# Editing a nanobody against a DUF2087 protein

The target was a DUF2087 domain-containing protein from Oscillospiraceae. Its binding site combined helices and neighbouring loops, with hydrophobic side chains lying among charged ones.

Target sequence: MTAPELSAQEKERILRGAVSSLSPLRLKVLPSKTAKKLVVLEAVAELFYPGETYTQAEVNARLEEIYPDPVTLRRDLVDFHFLCRTSDGARYWRPEPMQK

Starting nanobody: QVQLQESGGGLVQAGGSLRLSCAASAADVLLSPMGWYRQAPGKERAAAAAAYLFGSTYAADSVKGRFTISRDNAKNTVYLQMNSLKPEDTAVYYCAARLLFDGGYAYWGQGTQVTVSS

All structures and outcomes here were computed, and none was measured. Numbering runs sequentially along each chain, without an antibody scheme. Each mutant was built on the running best, initially the starting nanobody, and compared with it.

## The binding loops around target Glu46

The first mutant combined Leu30Gly, Phe54Leu and Leu100Pro. Leu30 in CDR1 had touched target Glu12, Phe54 in CDR2 had rested on target Leu22, Leu25, Ala43 and Glu46, and Leu100 in CDR3 had also met Glu46. It was predicted to bind far worse and could not be placed reliably. Lost packing or altered loop shapes might have been responsible.

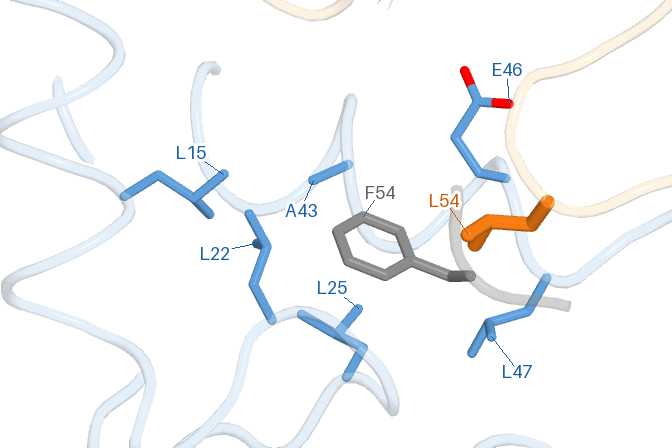
Phe54Leu, old side chain gray and new orange, with target Leu22, Leu25 and Ala43 in blue. In every panel, a dashed line is a polar contact in that particular model; the discussion ignores those that don't recur across predictions.

Tyr52Arg and Tyr58Leu replaced two CDR2 rings that lay against target Tyr49. Predicted binding was about unchanged, and neither edit was kept. Both new residues still touched Tyr49. Arg52 formed a salt bridge with target Glu46 but approached target Arg94, so attraction and repulsion may have cancelled.

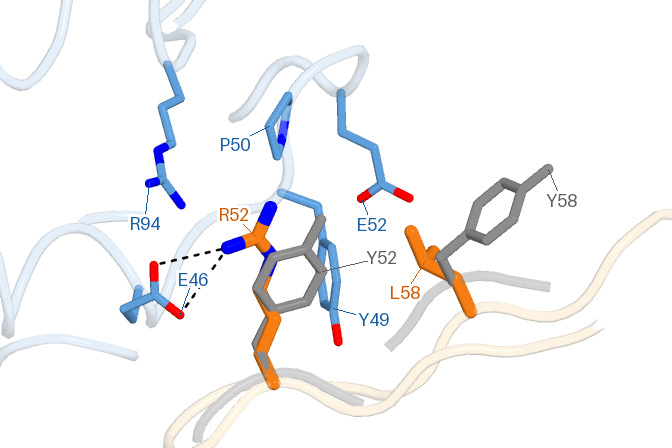
Tyr52Arg and Tyr58Leu near target Glu46, Tyr49 and Arg94.

Leu30Ile and Leu100Arg changed the leucines touching target Glu12 and Glu46, while Phe101Met replaced a CDR3 ring set among target Ala8, Lys11, Glu12, Leu15, Val39 and Glu42. This mutant greatly underperformed in silico, with no dependable binding geometry. Flexible methionine may have filled that helical surface poorly, though its effect was not isolated.

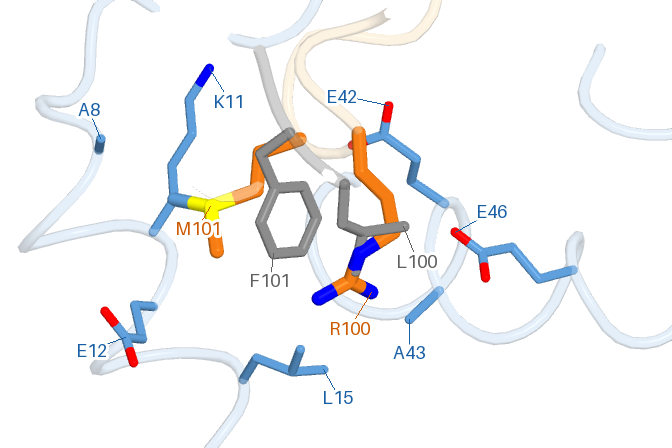
Phe101Met and Leu100Arg with target Leu15, Glu42 and Glu46.

Leu53Lys altered a CDR2 residue that only grazed target Glu46. The mutant was predicted to bind better and became the running best. The backbones of binder Lys53, Phe54 and Ser56 gained hydrogen bonds to Glu46, and Phe54 reached target Leu15, while binder Leu100 lost its packing on Glu46. Lysine probably suited the acidic neighbourhood and let the loop settle, although no salt bridge appeared.

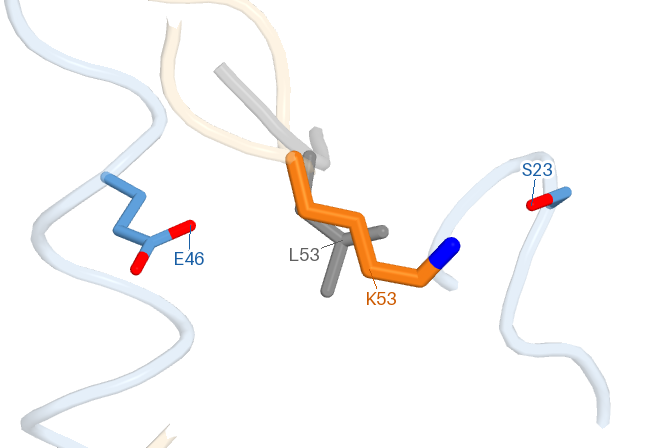
Leu53Lys beside target Ser23 and Glu46.

Next came Asp28Thr, Thr57Ile and Phe101Tyr. Asp28 in CDR1 had brushed target Arg16, Thr57 in CDR2 had skimmed target Tyr49 and Pro50, and Phe101 had lain against the target helices. Predicted binding was far worse, and no trustworthy complex emerged. The contacts did not reveal which edit, or combination, was responsible.

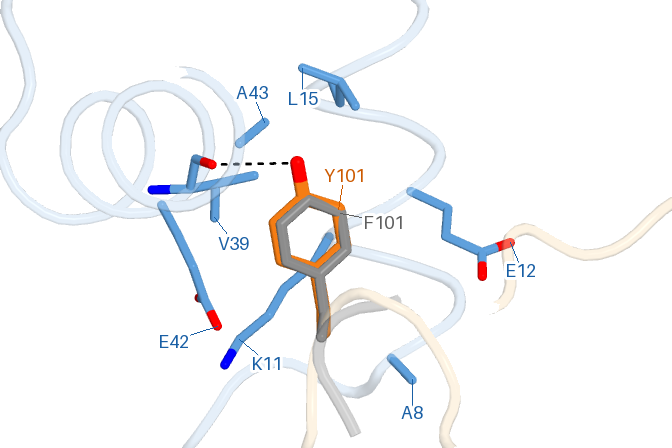
Phe101Tyr among target Lys11, Leu15, Val39 and Glu42.

## CDR2 and the target's loops

Tyr52Phe removed the hydroxyl from a ring touching target Glu46 and Arg94, and Gly103Ser changed a CDR3 residue with no lasting target contact. The pair outperformed the running best in silico and was carried forward. Phe52 kept both partners and added target Pro50 and Pro97, whereas Ser103 stayed unengaged. A less polar ring plausibly suited the prolines, but an indirect contribution from serine remained possible.

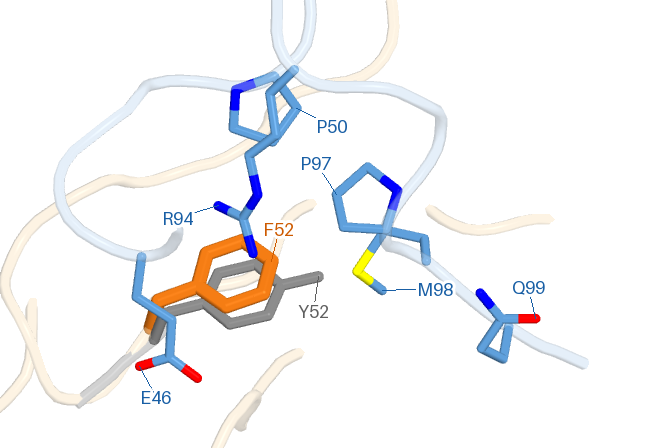
Tyr52Phe with target Glu46, Pro50, Arg94 and Pro97.

Phe52Arg replaced that ring, and Gly55Phe enlarged a CDR2 residue that scarcely met target Glu46 and Tyr49. The mutant was predicted to bind worse. It docked differently: Arg52 hydrogen-bonded to the backbone of target Glu46 and Leu47, and Phe55 lay on target Leu25, Val44, Glu46, Leu47 and Ile66. These contacts apparently did not make up for the previous arrangement.

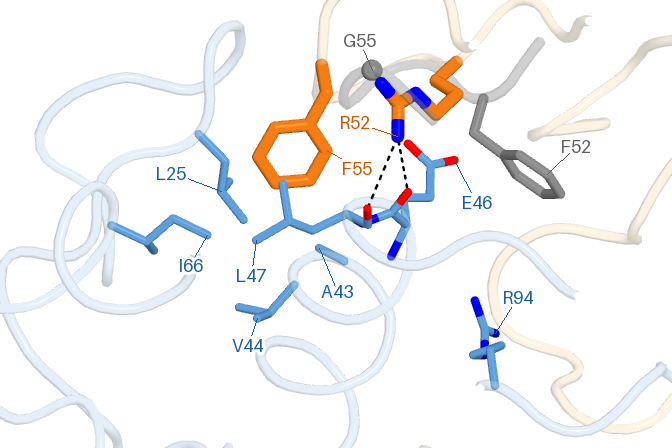
Phe52Arg and Gly55Phe near target Leu25, Glu46, Leu47 and Ile66.

Gly55Leu changed the same glycine, together with Ser56Arg. Ser56 had hydrogen-bonded to target Arg94 and the backbone of target Glu46 and Phe48, while touching Phe48 and Tyr49. In silico, the mutant underperformed by a wide margin, and its placement was uncertain. Larger side chains probably crowded a turn that ran close to the target backbone.

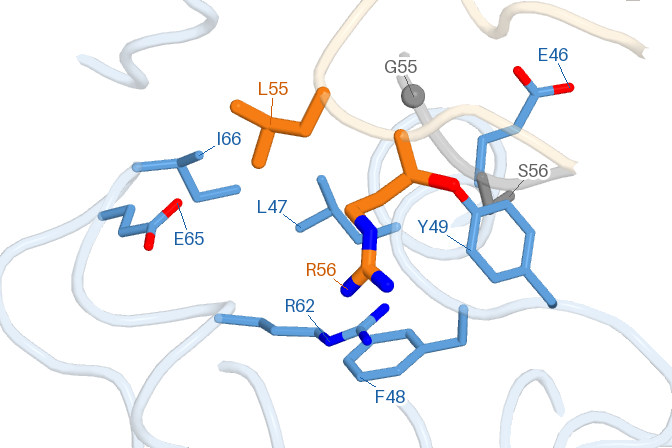
Ser56Arg and Gly55Leu beside target Glu46, Phe48 and Tyr49.

Phe52Pro removed the ring contacting target Glu46, Pro50, Arg94 and Pro97, while Thr57Leu altered a light contact with target Tyr49 and Pro50. Binding was predicted to be far worse. The nanobody shifted, Pro52 hardly reached the target, Leu57 made no stable contact, and binder Lys53 lost its bond to Glu46. Proline may have both sacrificed packing and distorted CDR2.

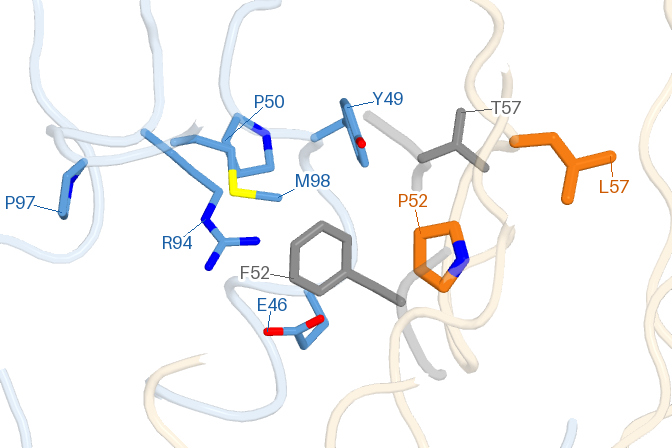
Phe52Pro and Thr57Leu with target Glu46, Tyr49, Pro50 and Arg94.

## CDR2 and the target's leucine patch

Phe54Trp enlarged the ring nestled among target Leu15, Leu22, Leu25, Ala43 and Glu46. This single edit greatly underperformed in silico. Trp54 gained a hydrogen bond to the Leu22 backbone but lost Leu15 and its backbone bond to Glu46, and binder Phe52 left target Arg94 and Pro97. The bulkier ring seemed to displace the surrounding loop.

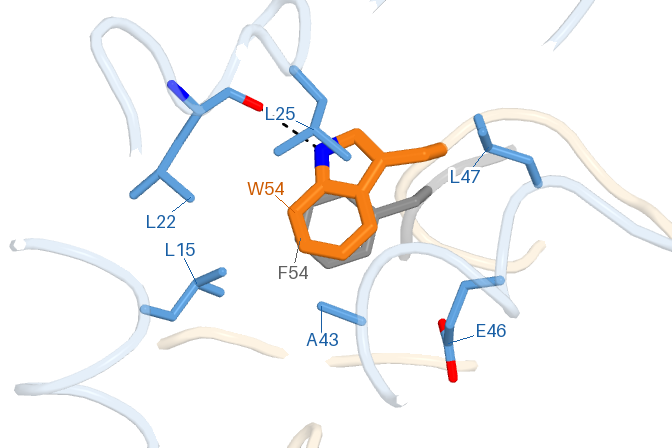
Phe54Trp among target Leu15, Leu22, Leu25 and Ala43.

Phe54Leu put a smaller side chain on that patch, and Ser56Ile replaced the serine bonded to target Glu46, Phe48 and Arg94. The mutant was predicted to bind far worse, without a convincing docked structure. Leucine offered less surface and isoleucine lacked a hydroxyl, so either could have contributed.

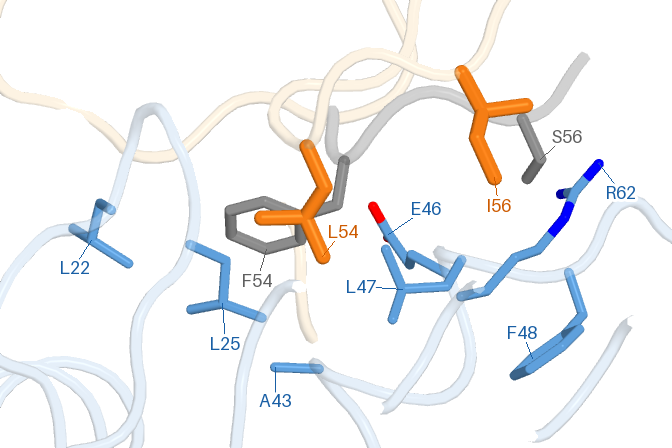
Phe54Leu and Ser56Ile near target Leu25, Glu46 and Phe48.

Leu30Val, Phe54Tyr and Arg98Gln came together. Leu30 had touched target Glu12, Phe54 had occupied the leucine patch, and Arg98 in CDR3 had just reached target Gln99. The combination heavily underperformed in silico and found no reliable orientation. Burying a hydroxyl among leucines may have been costly, although the other edits clouded that inference.

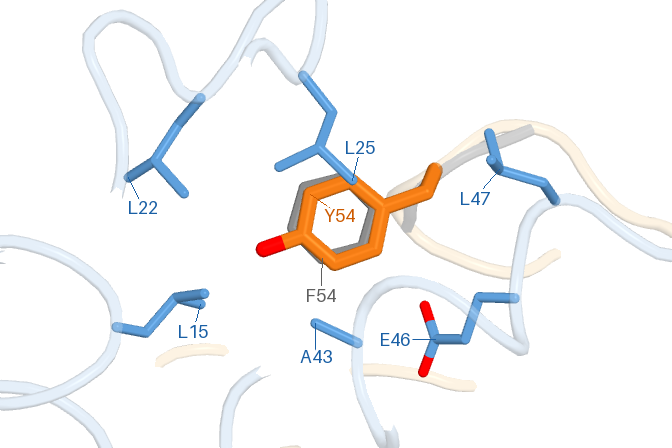
Phe54Tyr laid onto the earlier design's pose, with target Leu15, Leu22 and Leu25.

Phe52Ala, alone, trimmed away the ring lying against target Glu46, Pro50, Arg94 and Pro97. Predicted binding was far worse. Ala52 merely brushed Glu46, and binder Lys53, Phe54 and Ser56 lost their backbone bonds to it. A new salt bridge from binder Arg98 to Glu46 did not compensate, suggesting that the ring had also held CDR2 in position.

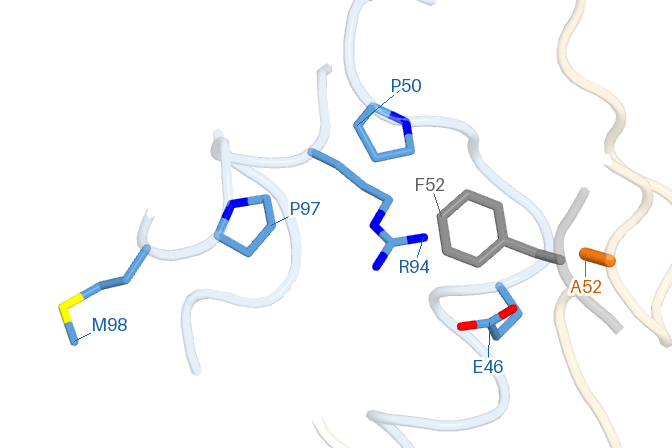
Phe52Ala beside target Glu46, Pro50, Arg94 and Pro97.

Another mutant carried Lys53Arg, Phe54Leu and Leu100Tyr. Lys53 had bonded through its backbone to target Glu46, Phe54 had covered the leucine patch, and Leu100 had lightly touched target Leu15, Glu42 and Glu46. It was predicted to bind far worse and could not be docked with confidence. Every mutant containing Phe54Leu had behaved this way, which implicated the edit without isolating it.

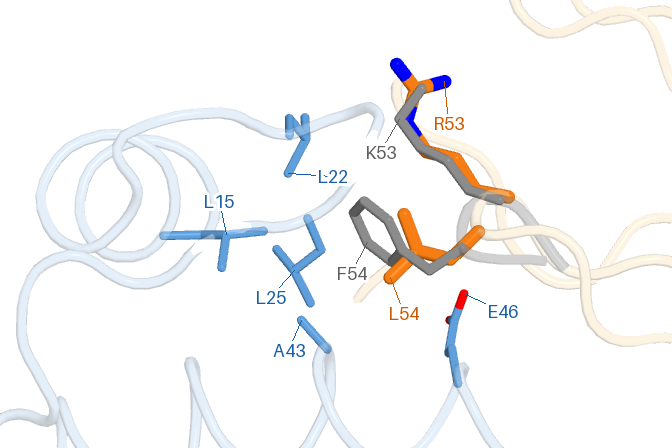
Phe54Leu and Lys53Arg with target Leu22, Leu25 and Glu46.

## CDR3 and the target's helices

Leu31Ile was combined with Thr57Ile and Phe101Tyr. Leu31 in CDR1 had made no consistent contact, Thr57 had grazed target Tyr49 and Pro50, and Phe101 had sat among target Ala8, Lys11, Glu12, Leu15, Val39 and Glu42. The mutant greatly outperformed the running best in silico and replaced it.

Tyr101 retained that packing and added a hydrogen bond to the Val39 backbone, Ile57 leaned on Tyr49, and Ile31 remained unengaged. Binder Leu30 gained a backbone bond to target Glu12, and binder Arg98 settled against target Gln99. A satisfied hydroxyl and added hydrophobic contact plausibly helped, though no edit was tested alone. Thr57Ile and Phe101Tyr had fared poorly alongside Asp28Thr, so the accompanying edits or the changed background evidently mattered.

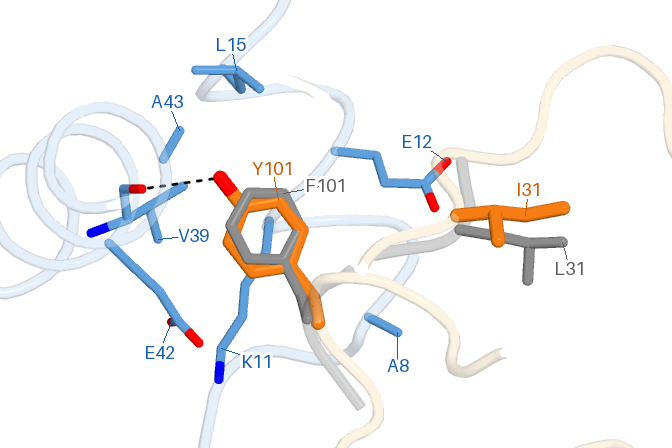
Phe101Tyr and Leu31Ile, with target Glu12, Leu15, Val39 and Glu42.

Tyr105Leu changed a CDR3 residue with no persistent target contact. The mutant was predicted to bind far worse. Leu105 was equally detached, and binder Arg98 lost its packing on target Gln99. Direct contacts hardly explained so large an effect; perhaps the tyrosine had supported the shape of CDR3.

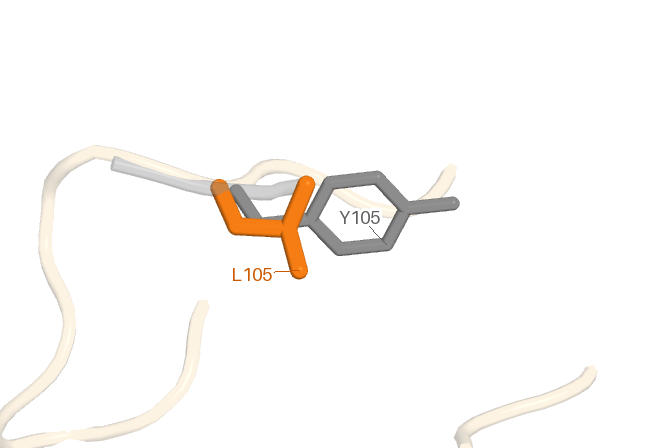
Tyr105Leu, with no target residue close enough to be drawn.

## The whole interface

The overall best design carried Leu31Ile, Tyr52Phe, Leu53Lys, Thr57Ile, Phe101Tyr and Gly103Ser. It was predicted to bind far better than the starting nanobody, through a confidently modelled interface.

Final sequence: QVQLQESGGGLVQAGGSLRLSCAASAADVLISPMGWYRQAPGKERAAAAAAFKFGSIYAADSVKGRFTISRDNAKNTVYLQMNSLKPEDTAVYYCAARLLYDSGYAYWGQGTQVTVSS

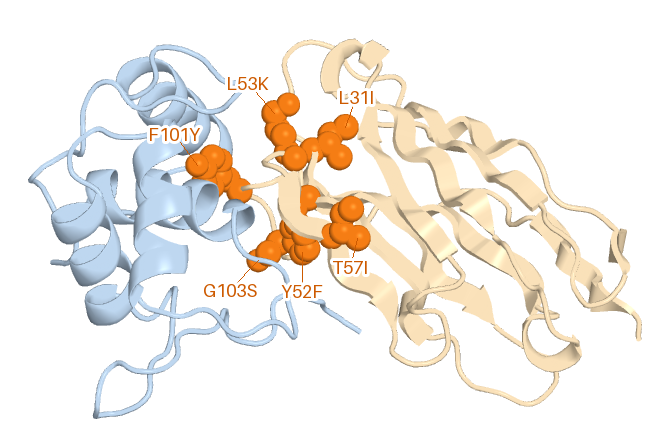
The final complex, target pale blue and binder pale orange, with side chains that differ from the start as orange spheres.

The predictions favored aromatic anchors at binder positions 52, 54 and 101: phenylalanine against the target's prolines, phenylalanine on its leucine patch, and tyrosine reaching the backbone of target Val39. They also favored a CDR2 backbone hydrogen-bonded to target Glu46, with lysine at binder position 53 and a small, polar serine at 56. Hydrophobic Ile57 against target Tyr49 belonged to the best combination.

The changes to avoid, by these predictions, were removing the ring at binder position 52, replacing Phe54 even with another aromatic, and exchanging Tyr105 for leucine. Added bulk at 55 and 56 also looked unfavorable, though it was tested only in combinations. A new salt bridge or hydrogen bond did not pay when the aromatic packing and backbone bonds of CDR2 were lost with it.